User: A glutamate on a helix of the target, WhiA from a Clostridiales bacterium, sits ringed by my nanobody's side chains. What holds it?
Target: MLVQKYVDGKTARAGNLMLANTDKSVSAAIRQYHDAVTLRDATCGFIGVPKEIKDVAEARIEHADISLDELVERLPEKITKSGLYHRLQKLHELAEKIREEGK
Starting nanobody: QVQLVESGGGLVRPGGSLRLSCAASGSLSNIIYMGWYRQAPGKQRELVARIFSNGITKYADSVKGRFTISRDNAKNAVYLQMNSLKPEDTAVYYCNALDYLGSFNLYWGQGTQVTVSS

Co-folded model of the target and the binder:
Amino acid sequence: MLVQKYVDGKTARAGNLMLANTDKSVSAAIRQYHDAVTLRDATCGFIGVPKEIKDVAEARIEHADISLDELVERLPEKITKSGLYHRLQKLHELAEKIREEGK
Amino acid sequence: QVQLVESGGGLVRPGGSLRLSCAASGSLSNIIYMGWYRQAPGKQRELVARIFSNGITKYADSVKGRFTISRDNAKNAVYLQMNSLKPEDTAVYYCNALDYLGSFNLYWGQGTQVTVSS
Repeated sequence: MLVQKYVDGKTARAGNLMLANTDKSVSAAIRQYHDAVTLRDATCGFIGVPKEIKDVAEARIEHADISLDELVERLPEKITKSGLYHRLQKLHELAEKIREEGK
Repeated sequence: QVQLVESGGGLVRPGGSLRLSCAASGSLSNIIYMGWYRQAPGKQRELVARIFSNGITKYADSVKGRFTISRDNAKNAVYLQMNSLKPEDTAVYYCNALDYLGSFNLYWGQGTQVTVSS
């Protein structure tokens, strides 16, 4: 009840949805969105990035707040939810390394 | 095991030029980008220039028109031609490379000192 009310009050602005969410799965989605944007910006639009990582990063940017069950269906290739999770973990680890560069 | 080795740093007067080189010892399989960062004392490390696998380049605003990044793909080497040097260009310059071989590998050089002083 209170958490839903707080989340609803903060979902009105597309940019702020990613920052204000308190749900664990939506908080993970916000982190993944930021990871994907980090990689996109650092690689000037995913130049040289393997297709498997580029695809999940682009999908999360396009669909910033949907579940992994939904996100996996938006990919151009069929993979399992577990496969999607592993690719998102690779994305996160890379984004952390890039953030240490001082972008 | 990949090591990036910078060279070409030194002391130069304002208005002078230096050319930095960075070469990989070892094998880089699928280079996504190579680039140069710099860090002045008491400041955060900042991007100077980056060159991508397709040849696109990006520069910090403070060096545009004065610095040119280039790459020799056969040697896995990257160069930074620095012209019209200013005292504010004084820093340790670091080479880096992002490579992909089943996993992402981000390599850094040890740094080379550039000092621009009268």

Expert: All structures and binding outcomes here come from computation, not measurement. That glutamate is target E101. Binder Y33, Y37 and N96 hydrogen-bond to it, R50 forms a salt bridge, and L106 and W108 pack against it. Nearby, CDR2 covers target A42 to I47, while CDR3 lies across P50 and the helix bearing L94. Numbering runs sequentially along each chain.

User: Is the I56R mutant predicted to bind more tightly than the start?

Expert: Yes, more tightly. In CDR2, isoleucine only grazes target C44 and I47, whereas arginine packs against C44, probably helped by its longer reach. This becomes the working design.

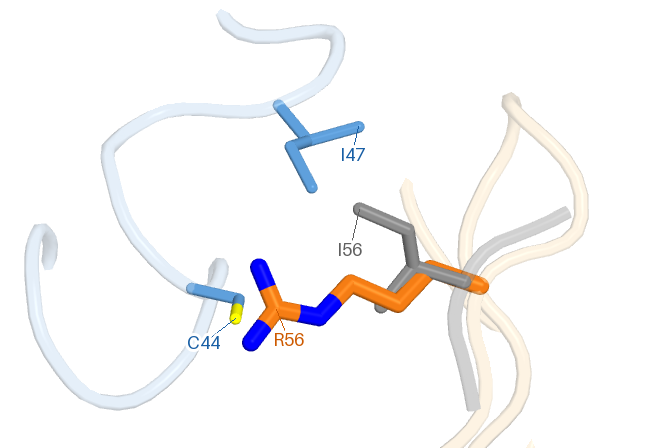
I56R beside target C44 and I47, with the old side chain gray, the new one orange and target residues blue. Here and below, any dashes link polar atoms that lie close in one sampled model; the text follows the consensus of the predictions, so the two can differ.

User: Tell me if K58I compromises predicted binding.

Expert: No, it stays about level. This CDR2 lysine has no stable target contact, and isoleucine merely brushes target C44, though binder F52 picks up target A42. The swap is not kept.

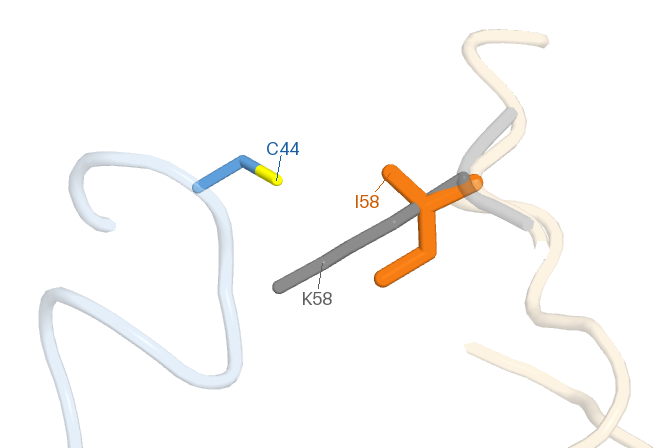
K58I near target C44.

User: Is Y33N with N96Y an improvement or a regression?

Expert: A large predicted regression, with no reliable pose. Y33 in CDR1 and N96 in CDR3 both hydrogen-bond to target E101, and Y33 also packs on target A42 and T43. Shortening one and enlarging the other plausibly disrupts the glutamate's surroundings.

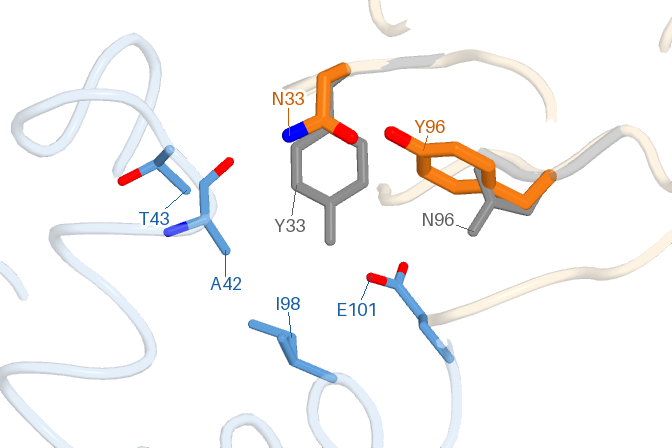
Y33N and N96Y laid onto the earlier pose, near target A42, T43 and E101.

User: I only want swaps that raise predicted binding. Does Y33D with S53G qualify?

Expert: It doesn't; predicted binding plunges, and the pose is unresolved. Aspartate could repel target E101, while glycine may loosen CDR2, where serine lightly touches target I47 and G48. Either could be responsible.

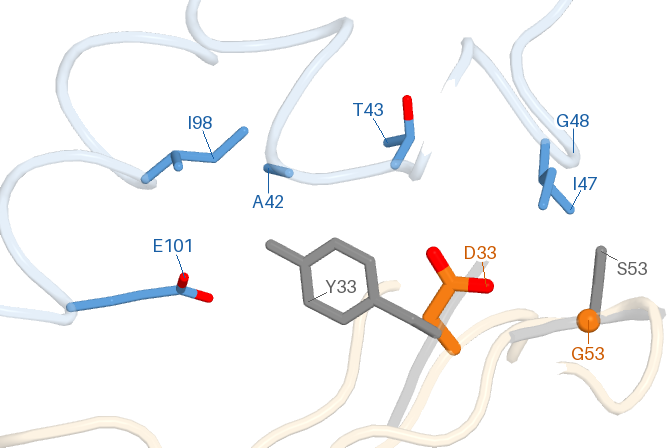
Y33D and S53G laid onto the earlier pose, near target T43, I47, G48 and E101.

User: Is binding gained or reduced with F52L?

Expert: Sharply reduced, in the prediction. The CDR2 phenylalanine rests on target T43, C44 and I47. Leucine is also hydrophobic, but this mutant yields no dependable pose, so contacts cannot explain the drop.

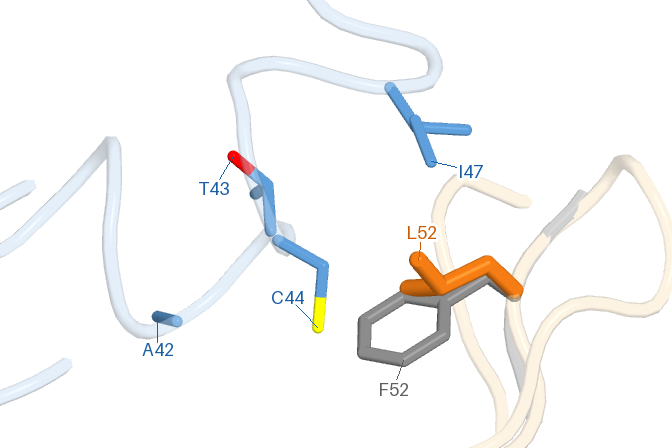
F52L near target T43, C44 and I47.

User: Should Y33F with G102D bind more tightly than the working design?

Expert: No, predicted binding is far weaker. Phenylalanine still meets target T43 but loses target A42 and, lacking a hydroxyl, the hydrogen bond to E101. In CDR3, D102 keeps glycine's backbone bond to target K90, which binder Y100 now bonds to as well. The missing hydroxyl is a likely culprit, though the swaps are not separated.

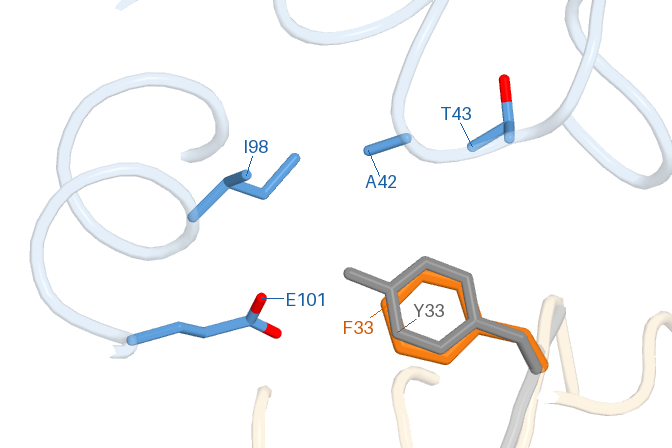
Y33F near target A42, T43 and E101.

User: Does N54V compromise binding?

Expert: Yes, severely, according to the prediction. The CDR2 asparagine packs against target I47, which valine hardly reaches. Valine's branched shape may suit this loop poorly, despite the hydrophobic partner.

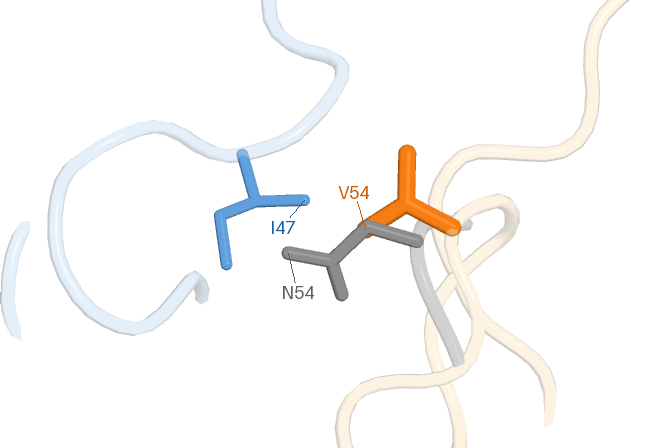
N54V beside target I47.

User: Is F104W a step forward or back?

Expert: Back, as modelled. This CDR3 phenylalanine packs on target P50, I53 and L94, and its backbone bonds to target K97. Tryptophan keeps P50 and L94 and adds V49, but gives up I53 and the bond. The larger ring seems to fit less well.

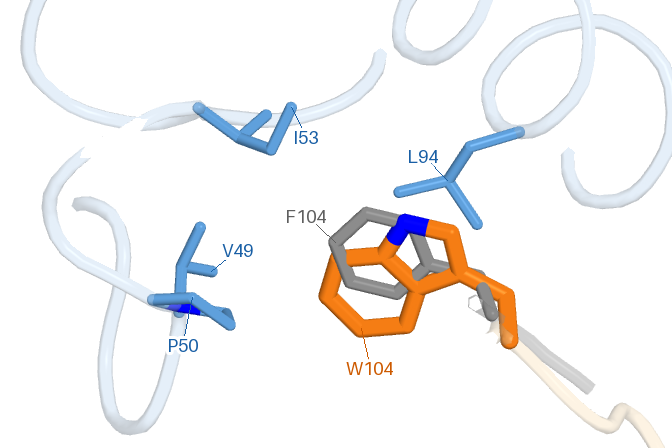
F104W among target V49, P50, I53 and L94.

User: Does Y100V qualify as an improvement?

Expert: It doesn't; predicted binding falls steeply. The CDR3 tyrosine packs on target P50 and hydrogen-bonds to target E52, whereas valine touches P50 and L94. Binder I32 gains target V49 and binder N105 bonds to target K97, but binder G102 loses target K90 and binder F104 loses P50. Removing the ring apparently unsettles the loop.

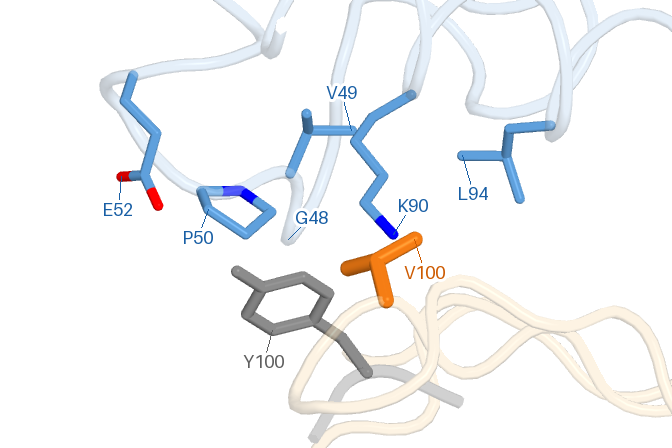
Y100V near target P50, E52, K90 and L94.

User: Is binding gained or reduced with F52L and F104V together?

Expert: Gained, by prediction, and both enter the working design. L52 keeps the phenylalanine's contacts with target T43, C44 and I47. V104 leaves target P50 and I53 and drops its backbone bond, packing along target E93, L94 and K97. Binder Y33 now packs on target E101, binder R45 and K58 bond to the backbone of target K103 and D41 respectively, and binder Y100 loses its bond to target E52. Since F52L alone fares badly, the valine seems to let the interface settle differently, though it is never tried by itself.

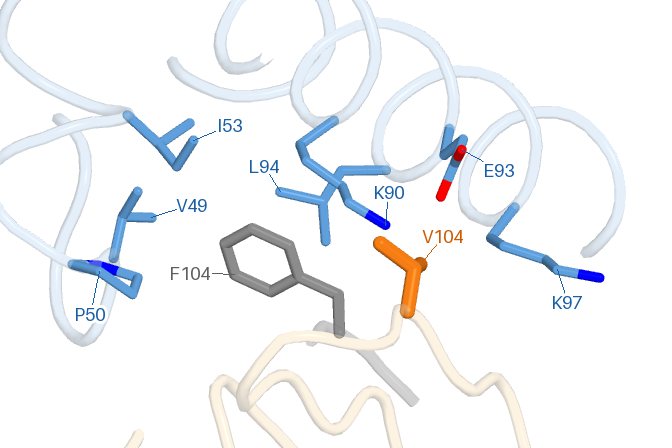
F104V near target P50, I53, E93, L94 and K97.

User: On this working design, does K58I bind more tightly?

Expert: Yes, it is predicted to, and the swap is kept. Lysine here packs on target C44 and bonds to the backbone of target D41. Isoleucine retains only the packing, and binder R45 loses target K103, so the contacts don't explain the gain. A nonpolar side chain may be cheaper to bury, now that this position lies against C44.

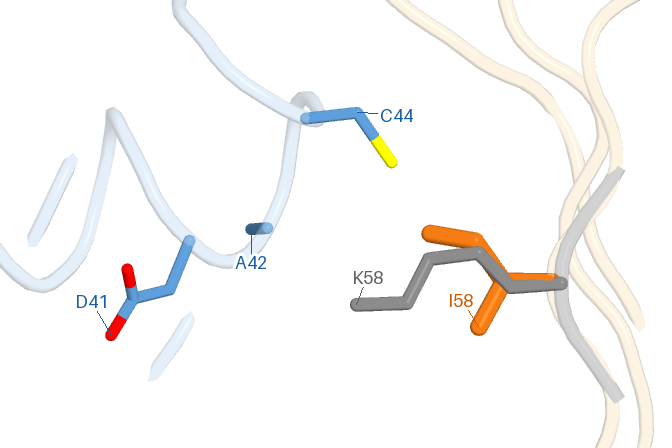
K58I near target D41 and C44.

User: Tell me whether N54L with L106E compromises binding.

Expert: Yes, heavily, in the model. L54 loses asparagine's hold on target I47. In CDR3, E106 packs on target K97 and E101 as leucine does, but puts negative charge beside E101. Binder R56 and Y100 gain target I47 and E52 respectively, while binder I32 and R45 lose target G48 and E100. Repulsion and lost packing may both contribute.

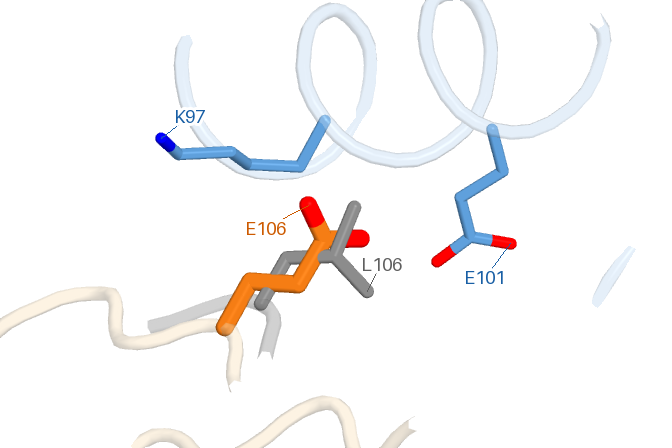
L106E beside target K97 and E101.

User: Is Y100K an improvement or a regression?

Expert: A large computed regression. Tyrosine now spans target P50, I53 and K90, while lysine keeps only P50. As with valine, the broad ring seems to be what is missed.

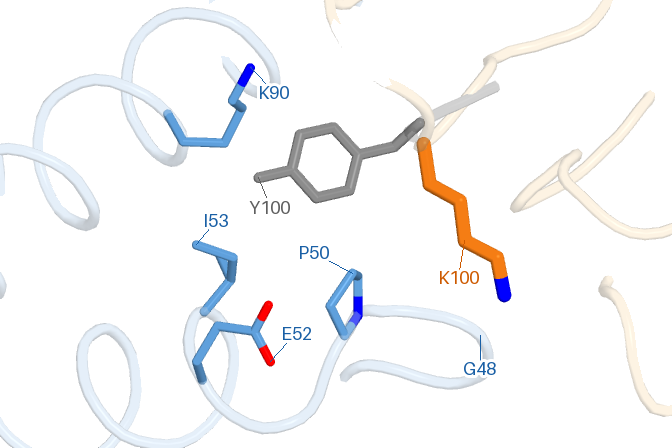
Y100K near target P50, I53 and K90.

User: Does I32N qualify as a gain?

Expert: It doesn't; predicted binding drops a long way. This CDR1 isoleucine packs on target G48, and asparagine instead hydrogen-bonds to its backbone. Binder Y100 gains target L94, but binder L98, G102 and V104 lose target L94, K90 and E93 respectively. The new bond apparently cannot offset a disturbed CDR3.

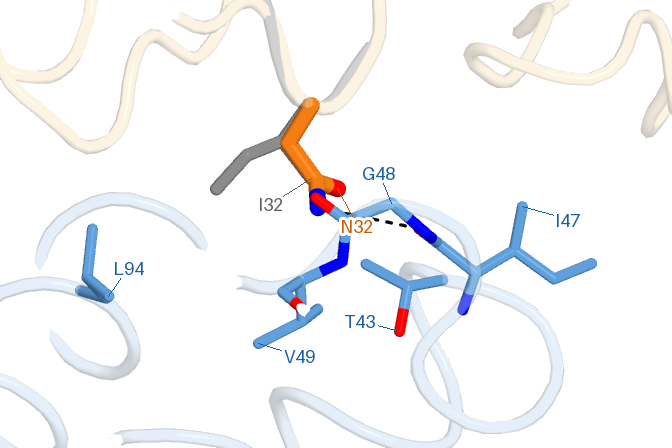
I32N near target G48 and L94.

User: Is binding gained or reduced with I32F?

Expert: Greatly reduced, as predicted for this mutant. Phenylalanine extends beyond target G48 to V49, P50 and L94, but binder L98 loses L94 and binder Y100 loses target I53. The ring probably crowds CDR3.

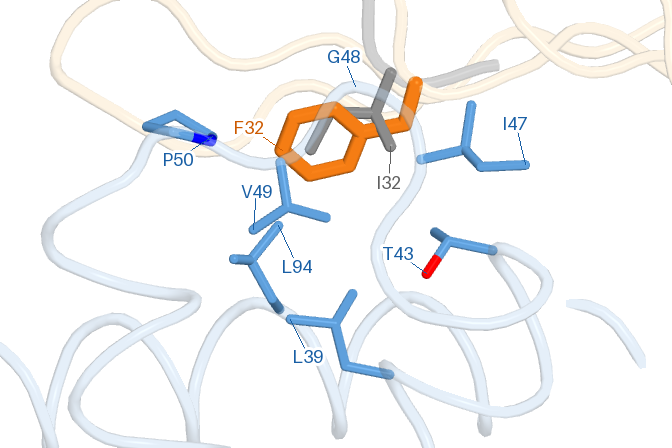
I32F among target G48, V49, P50 and L94.

User: Would I32G with L98V bind more tightly than the working design?

Expert: No, it is expected to bind much more weakly. Glycine loses target G48. In CDR3, leucine packs on target L94 and I98, whereas valine only skims L94 and E101. Binder Y100 moves from target I53 and K90 to G48, V49 and L94, and binder V104 loses target E93. Shrinking both side chains may leave a gap that draws the tyrosine away.

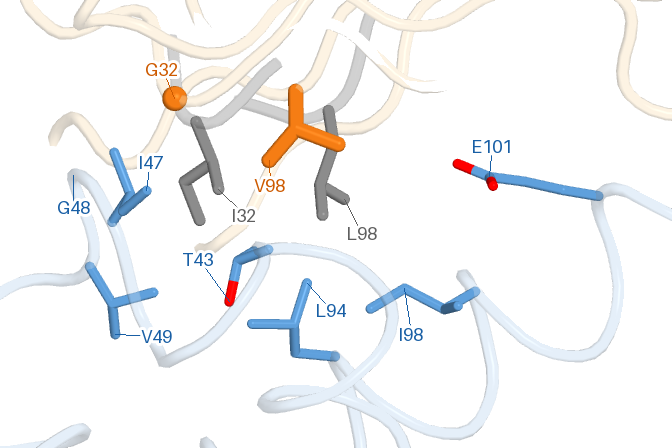
I32G and L98V near target G48, L94 and I98.

User: Which design comes out best, and what does this target want?

Expert: The best carries F52L, I56R, K58I and F104V, with a confidently modelled interface and far stronger predicted binding than the start.
Final nanobody: QVQLVESGGGLVRPGGSLRLSCAASGSLSNIIYMGWYRQAPGKQRELVARILSNGRTIYADSVKGRFTISRDNAKNAVYLQMNSLKPEDTAVYYCNALDYLGSVNLYWGQGTQVTVSS

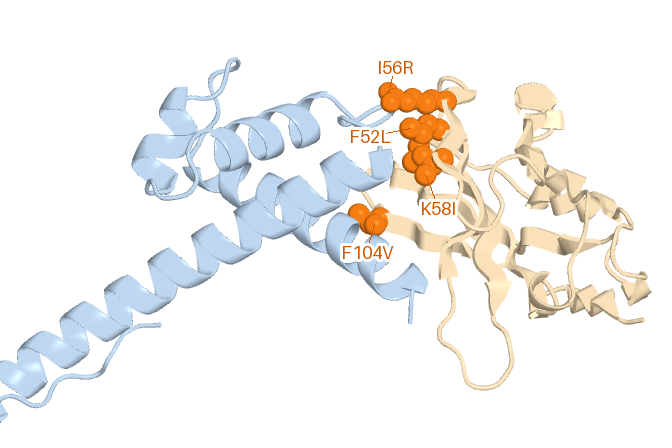
The final complex, with the target pale blue, the binder pale orange and changed side chains as orange spheres.

The predictions favor surrounding target E101 with hydrogen-bond donors and positive charge, from binder Y33, Y37, N96 and R50, with L106 and W108 packed alongside. Mutants that remove the Y33 hydroxyl or bring acid near E101 fare badly, although each carries a second swap.

Against target T43, C44 and I47, they favor binder N54, a long arginine at 56, and nonpolar L52 and I58. Context matters: L52 is favored only alongside V104, and I58 only after that pair.

Across target G48, P50 and the L94 helix, they favor a fitted hydrophobic surface: binder isoleucine at 32, leucine at 98, tyrosine at 100 and compact valine at 104. They argue against bulky rings at 32, tryptophan at 104, a polar residue at 32, valine at 54 and losing the ring at 100. Extra contacts are a poor trade when they displace neighboring side chains.